# Fitting a minibinder to a helix-turn-helix protein

A tyrosine sits where a hydrophobic stretch of the binding site meets a polar rim. It belongs to the target, a sigma factor-like helix-turn-helix DNA-binding protein from Mammaliicoccus. All structures and binding effects described here are computed, not measured.

The target, possibly one domain of the protein: MNERIKKLEEQKERVLRLLDRFQGIEHKILRKKYVDGMTLQEIAYDLGYSEQYIRKKHAECIKRIKFIS

The starting binder, 82 residues long: MTEEEKRFLDEFKRRQLSEVDYSSEEAIERNQRAYRERLKELVREGRLSMSSEELDDRLKNADEIFAFLRPLLRIVKAQEAR

Folding the sequences together gives this model.
């Protein structure tokens, strides 16, 4: 097994696991944006919420992540 | 865009983000530049039919994603040092 590839996958898993600390709608927003690359407008449409609500929830998530960094 | 182009763009986005090199912030920045250049190329080549305004919006969204991956990496590295 290529040790370099394994190490890179471990780093990716650790970064993405930070998103798993969020639950419910917050987790869905973060996965759709940062794993699937969706815009917040697309996420709002897909989840059936207003864009304003999704932007607010996303901003709250970003604040929490920056606080613990 | 057609539905086929939308699926192609979705796969492009997922693949690019799945291939991000988390070894350093500099590596993430290289992935960001590559993402931007490849998306522009796909539009220029006619592979994705989107307006210049839509392209700018998607590039801005990608920049937001990559700019946030850097703090996430810093958190991971700080946790490893504990």
């Amino acid at each position: 097994m290529n040790e370099r590839i394994k190490k890179l996958e471990e780093q990716k898993e650790r970064v993405l696991r930070l998103l798993d600390r969020f639950q419910g709608i917050e987790h869905k927003i973060l996965r759709k944006k940062y794993v699937d690359g969706m815009t917040l407008q697309e996420i709002a449409y897909d989840l059936g919420y207003s864009e304003q609500y999704i932007r607010k929830k996303h901003a709250e998530c970003i604040k929490r992540i920056k606080f613990i960094s | 865009m057609t539905e086929e182009e939308k699926r192609f763009l979705d796969e492009f986005k997922r693949r690019q983000l799945s291939e991000v090199d988390y070894s350093s912030e500099e590596a993430i920045e290289r992935n960001q530049r590559a993402y931007r250049e490849r998306l522009k190329e796909l539009v220029r080549e006619g592979r994705l039919s989107m307006s210049s305004e839509e392209l700018d919006d998607r590039l801005k969204n990608a920049d937001e994603i990559f700019a946030f991956l850097r703090p996430l990496l810093r958190i991971v590295k700080a946790q490893e040092a504990r």

The binder meets the target through its first and third helices and a loop. Each candidate is made from, and compared with, the best design so far, called the reference.

## 1. L48E+I65S

Binder Leu48 lies in a loop without lasting target contact, while Ile65 in helix 3 rests against target Lys33, Tyr34 and Gly37. Does L48E+I65S disrupt association?

Yes, predicted association suffers badly, and the binder cannot be placed reliably. Serine probably leaves the target tyrosine poorly covered, though either change could be responsible.

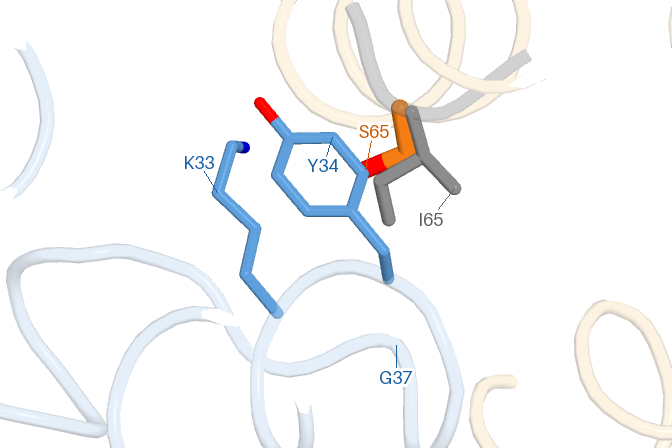
I65S beside target Lys33, Tyr34 and Gly37, with the old side chain gray, the new one orange and target residues blue. Here and below, any dashes link polar atoms that lie close in one sampled model; the description keeps to bonds found in a majority of the models.

## 2. Q79M

Binder Gln79, late in helix 3, only grazes target Leu18 and Arg21. Does Q79M improve affinity?

No, predicted affinity drops. Methionine grazes the same residues, and binder Leu73 gains contact with target Gln11. These contacts do not explain the decline.

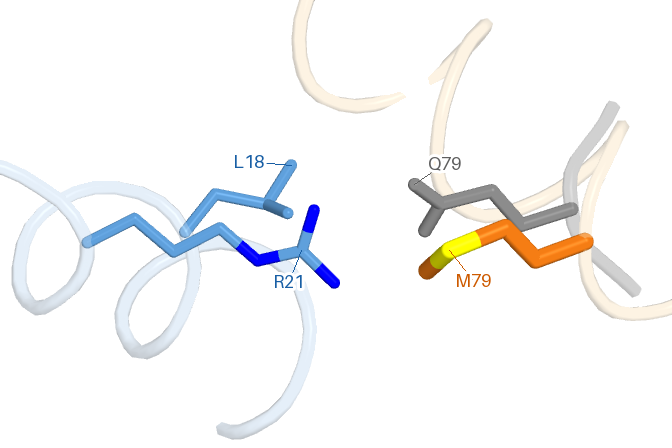
Q79M beside target Leu18 and Arg21.

## 3. I75M+E80W

In helix 3, binder Ile75 meets target Leu18, Ile68 and Ser69, and binder Glu80 forms a salt bridge with target Arg14. Would I75M+E80W bind more strongly or more weakly?

Much more weakly, the prediction suggests, with no dependable binding arrangement. Tryptophan cannot keep the charge pair, and flexible methionine may fit less snugly, but their effects cannot be separated.

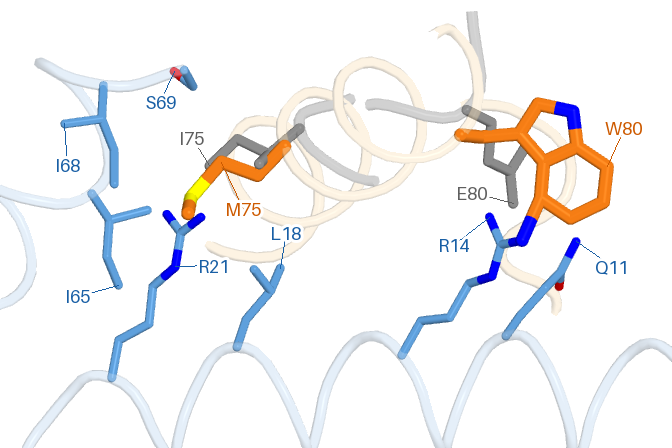
I75M+E80W with target residues including Arg14, Leu18, Ile68 and Ser69.

## 4. L17M+I65W

Binder Leu17 in helix 1 skims target residues Lys33 through Gly37, and binder Ile65 sits against target Lys33, Tyr34 and Gly37. Is binding tighter, looser or the same with L17M+I65W?

Far looser, as modelled, and no convincing complex emerges. Together with the serine candidate, this suggests that binder position 65 needs a medium-sized hydrophobic residue, although neither candidate changes it alone.

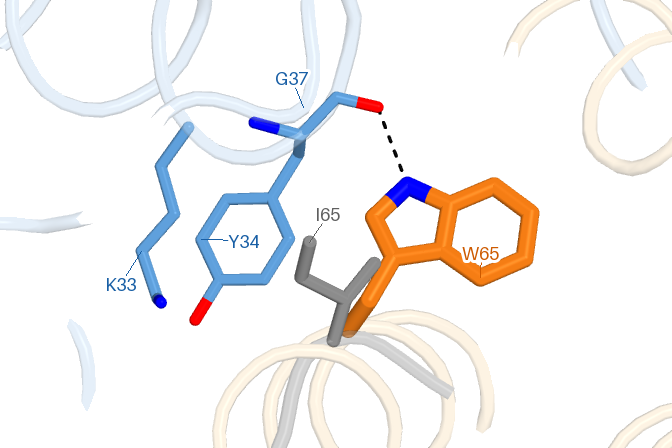
I65W beside target Lys33, Tyr34 and Gly37.

## 5. K13R

Binder Lys13 in helix 1 touches target Gly37 and pairs with target Glu42. Does binding go down after K13R?

No, predicted binding goes up, and this candidate becomes the reference. Arginine keeps those contacts, hydrogen-bonds to the backbone of target Gly37 and reaches target Met38. Its broad guanidinium group probably lets it serve the carboxylate and the loop backbone together.

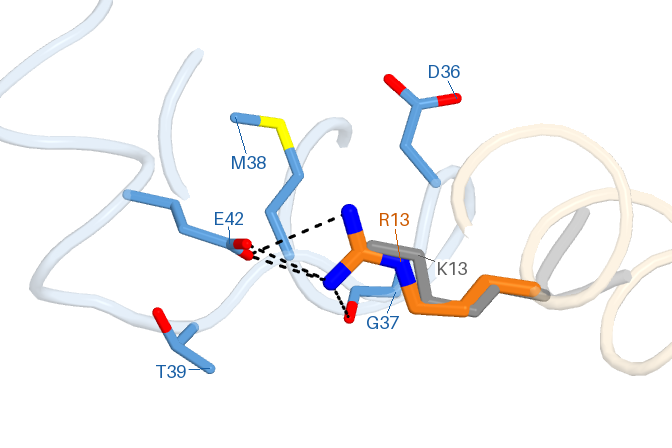
K13R with target residues including Gly37, Met38 and Glu42.

## 6. F68L+L72F

In helix 3, binder Phe68 contacts target Tyr34, Ile62 and Ile65, while binder Leu72 contacts target Val15, Leu18 and Ile65. Does F68L+L72F disrupt association?

Yes, computed association is much poorer. Both positions keep their partners, and binder Phe72 adds target Leu19, so the contacts offer no clear cause. A rigid ring at position 72 might crowd the surface, but this pair alone cannot establish that.

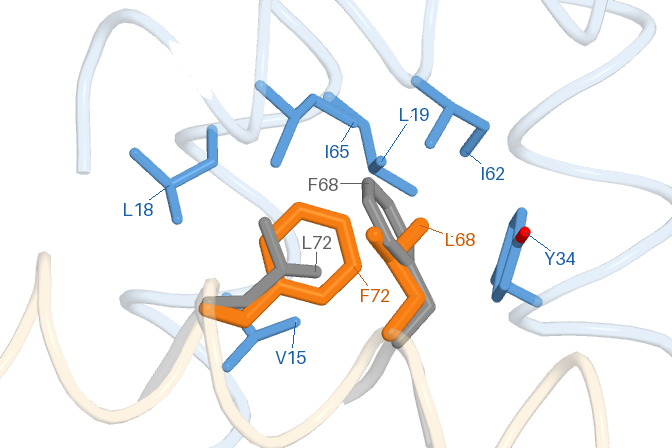
F68L+L72F among target Val15, Leu18, Leu19, Tyr34, Ile62 and Ile65.

## 7. R14L+Y22T

Binder Arg14 in helix 1 forms a salt bridge with target Asp36, and the binder's loop residue Tyr22 lies across target Gln11, Lys12 and Val15. Would R14L+Y22T make a stronger or weaker binder?

A far weaker one, by prediction. Leucine touches Asp36 without pairing charges, and threonine reaches only Gln11. Among other shifts, binder Ser18 loses its hydrogen bond to target Lys12, while binder Asp21 gains a salt bridge to target Lys7. Losing the ring and losing the charge may both contribute.

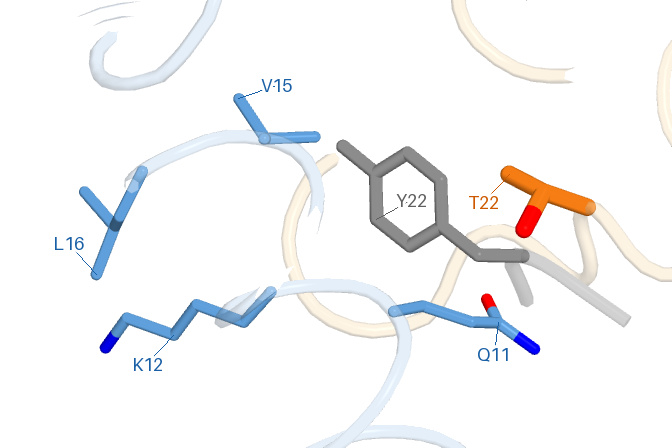
Y22T beside target Gln11, Lys12, Val15 and Leu16.

## 8. R58Q+F68L

Binder Arg58 in helix 3 pairs with target Glu42, and binder Phe68 rests on target Tyr34, Ile62 and Ile65. What is the verdict on R58Q+F68L: tighter, looser or the same?

Tighter, as computed, and both changes enter the reference. Leucine retains the hydrophobic partners, while glutamine only brushes target Thr39 and Glu42. Binder Arg13 already pairs with that glutamate, so a second positive charge nearby may be unnecessary. Neither change can take the credit from this comparison alone.

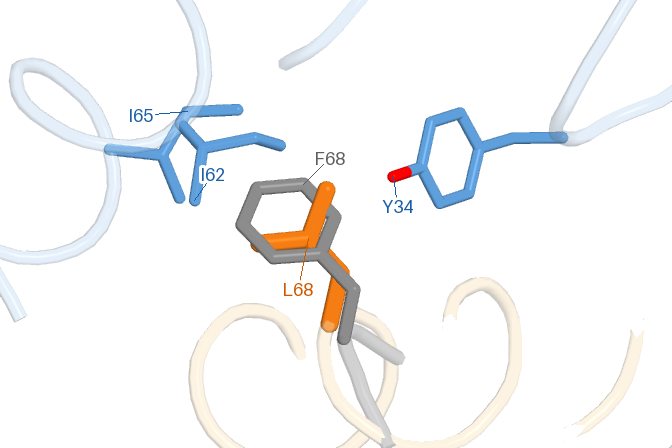
F68L beside target Tyr34, Ile62 and Ile65.

## 9. E41R

Binder Glu41 sits in helix 2 and makes no persistent target contact. Does binding fall after E41R?

No, predicted binding stays about level, and the reference is unchanged. Arginine also finds no steady partner on the target, which probably explains why the charge reversal matters so little.

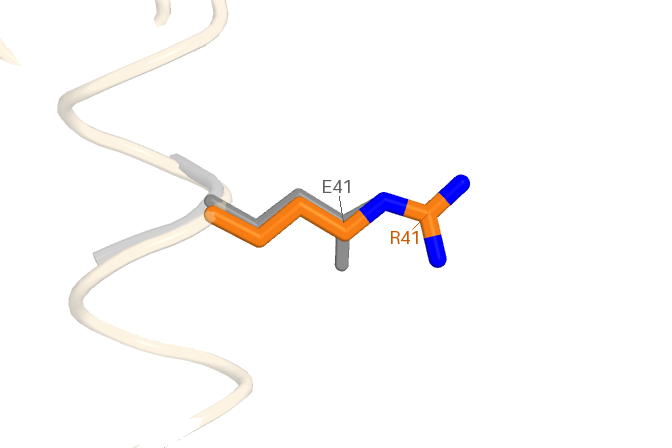
E41R, with no target residue near enough to be drawn.

## 10. R13A+Q79R

Binder Arg13 engages target Gly37 and Glu42, while binder Gln79 lightly touches target Leu18. Does R13A+Q79R disrupt association?

Yes, severely in the prediction, which leaves the binder's placement uncertain. Alanine cannot supply the arginine's hydrogen bond or salt bridge. The new binder Arg79 might also be repelled by target Arg14 and Arg21, so the blame may be shared.

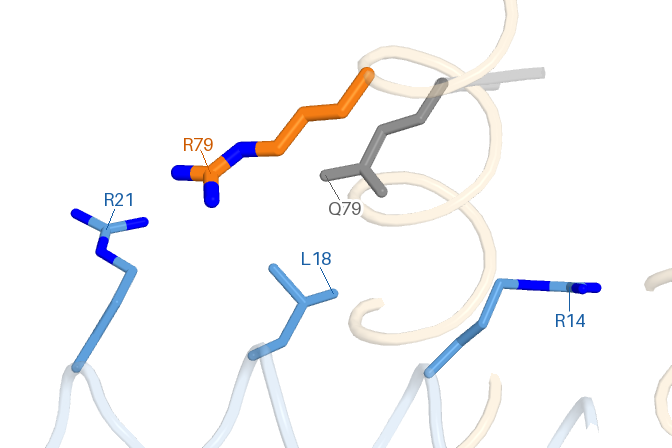
Q79R beside target Arg14, Leu18 and Arg21.

## 11. S18Q+Y22V

Binder Ser18 in helix 1 makes a backbone hydrogen bond with target Lys12, and binder Tyr22 covers target Lys12 and Val15. Can S18Q+Y22V improve affinity?

No, modelled affinity falls. Glutamine scarcely reaches Lys12, and valine meets target Gln11 and Lys12 but misses Val15. The lost hydrogen bond and the smaller hydrophobic surface are both plausible causes.

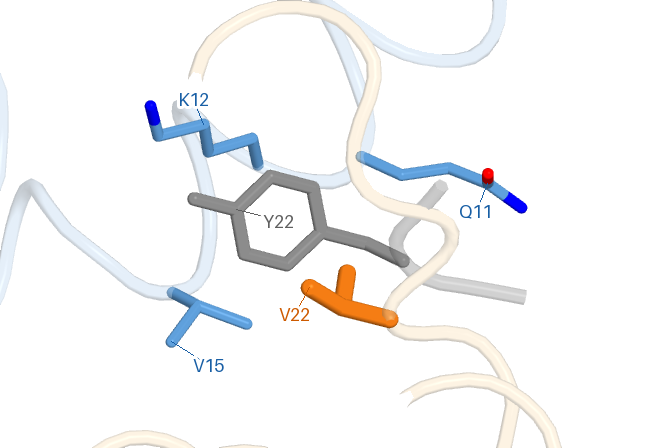
Y22V beside target Gln11, Lys12 and Val15.

## 12. P71L

Binder Pro71, within helix 3, makes only glancing contact with target Ser69. Would P71L give stronger or weaker binding?

Stronger, according to the prediction, and the change joins the reference. Leucine rests against target Lys66. Binder Leu73 gains target Val15, while binder Leu72 loses target Ile65. Replacing proline probably steadies the helix by restoring a backbone hydrogen-bond donor, and leucine suits the lysine's hydrocarbon stem.

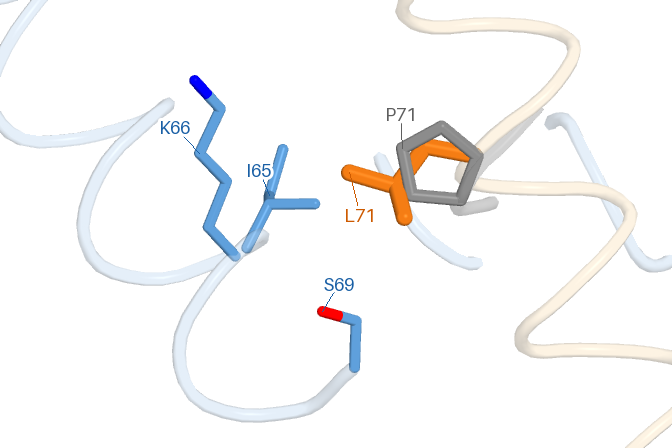
P71L beside target Ile65, Lys66 and Ser69.

## 13. L17G+E64W

Binder Leu17 skims target Lys33 through Gly37, and binder Glu64 in helix 3 forms a salt bridge with target Lys33. Does L17G+E64W leave binding tighter, looser or the same?

Much looser, as predicted, with no trustworthy placement. Tryptophan removes the negative charge and glycine may destabilize helix 1, and either could account for the loss.

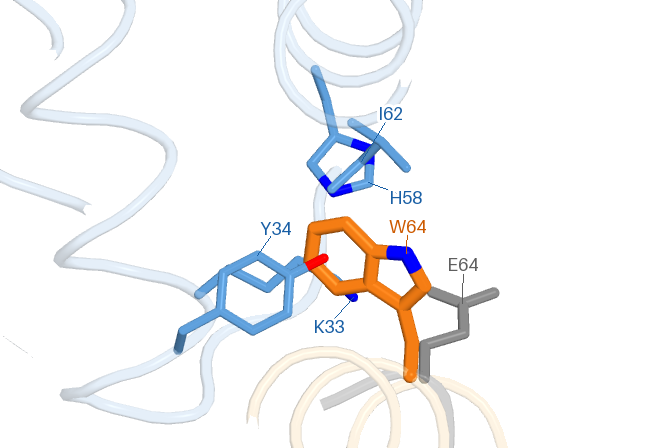
E64W, laid onto the earlier design's pose, beside target Lys33, Tyr34, His58 and Ile62.

## 14. L69S

Binder Leu69 in helix 3 just reaches target Val15 and Tyr34. Does binding decline with L69S?

Yes, computed binding declines. Serine holds no lasting target contact. Although leucine touches the target only lightly, it may shield the hydrophobic interface or support the binder's own fold.

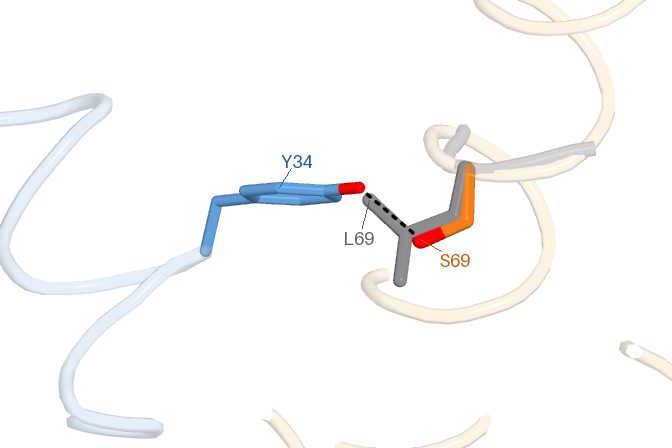
L69S beside target Tyr34.

## 15. L68F

Binder Leu68 lies against target Tyr34, Ile62 and Ile65. Does restoring phenylalanine with L68F disrupt association?

No, predicted association is essentially unaffected, and the reference keeps leucine. The ring adds target Leu19, binder Leu72 trades that residue for target Ile65, and binder Leu73 loses target Val15. Either side chain seems to fill this spot. That points to L72F for the loss in candidate 6 and R58Q for the gain in candidate 8, although the surrounding sequences differ.

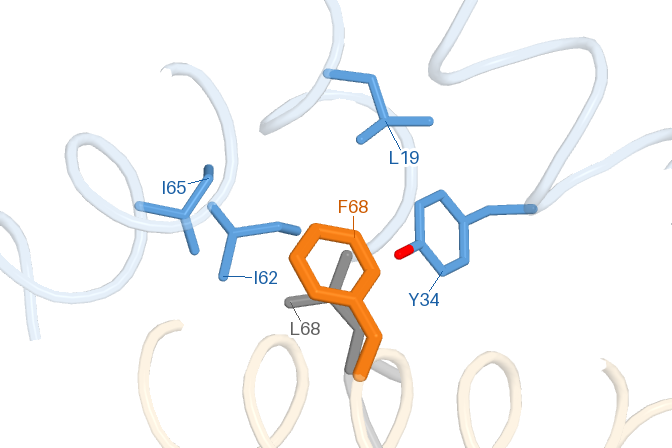
L68F among target Leu19, Tyr34, Ile62 and Ile65.

## 16. Y22R

Binder Tyr22 spans target Gln11, Lys12 and Val15. Does Y22R improve affinity?

No, predicted affinity drops sharply. Arginine keeps only Gln11, binder Ser18 loses its hydrogen bond to target Lys12, and binder Leu73 leaves target Gln11 and Val15. This lone change suggests that the flat ring seats the whole region, in agreement with the threonine and valine candidates. Repulsion from target Lys12 may add to the cost.

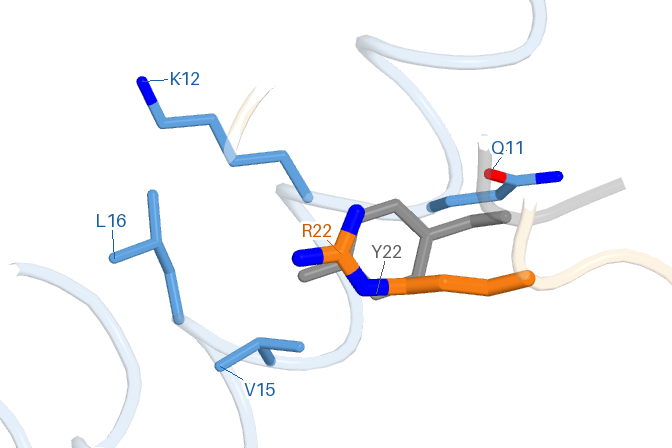
Y22R beside target Gln11, Lys12, Val15 and Leu16.

## What the target wants

The best design is candidate 12, carrying K13R+R58Q+F68L+P71L. It is predicted to bind far better than the start, and its interface is modelled with confidence.

Its sequence: MTEEEKRFLDEFRRRQLSEVDYSSEEAIERNQRAYRERLKELVREGRLSMSSEELDDQLKNADEIFALLRLLLRIVKAQEAR

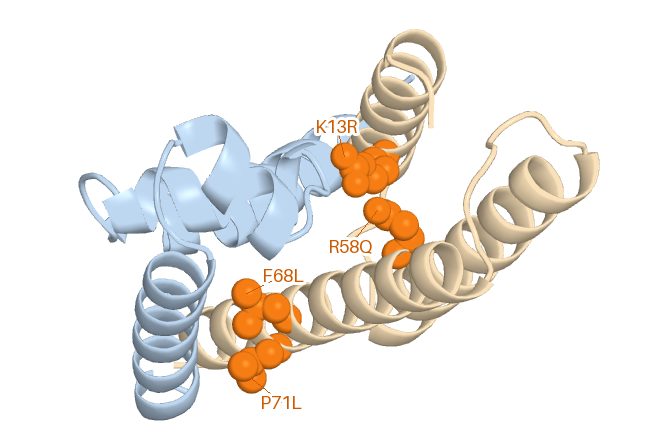
The final complex, with the target pale blue, the binder pale orange and side chains that differ from the start as orange spheres.

The predictions favor a hydrophobic face on binder helix 3. Binder Ile65 and Leu68 cover target Tyr34, while binder Leu72, Leu73, Ile75 and Val76 line the patch around target Val15 and Leu18. On this helix, position 68 accepts leucine or phenylalanine, and leucine is preferred to proline at 71 and to serine at 69.

At the polar rim, they favor binder Arg13, which reaches both target Glu42 and the Gly37 backbone. Binder Asn61, never varied, hydrogen-bonds to the same target loop, and binder Glu64 and Glu80 pair with target Lys33 and Arg14, respectively. Binder Tyr22 supplies a broad ring over target Gln11, Lys12 and Val15, beside the backbone hydrogen bond from binder Ser18.

The predictions disfavor arginine at binder position 22 and methionine at 79. With less certainty, because the changes come in pairs, they also argue against shrinking binder residues 13 or 22, making 65 very small or very bulky, putting a ring at 72, or removing the charges at 14, 64 and 80.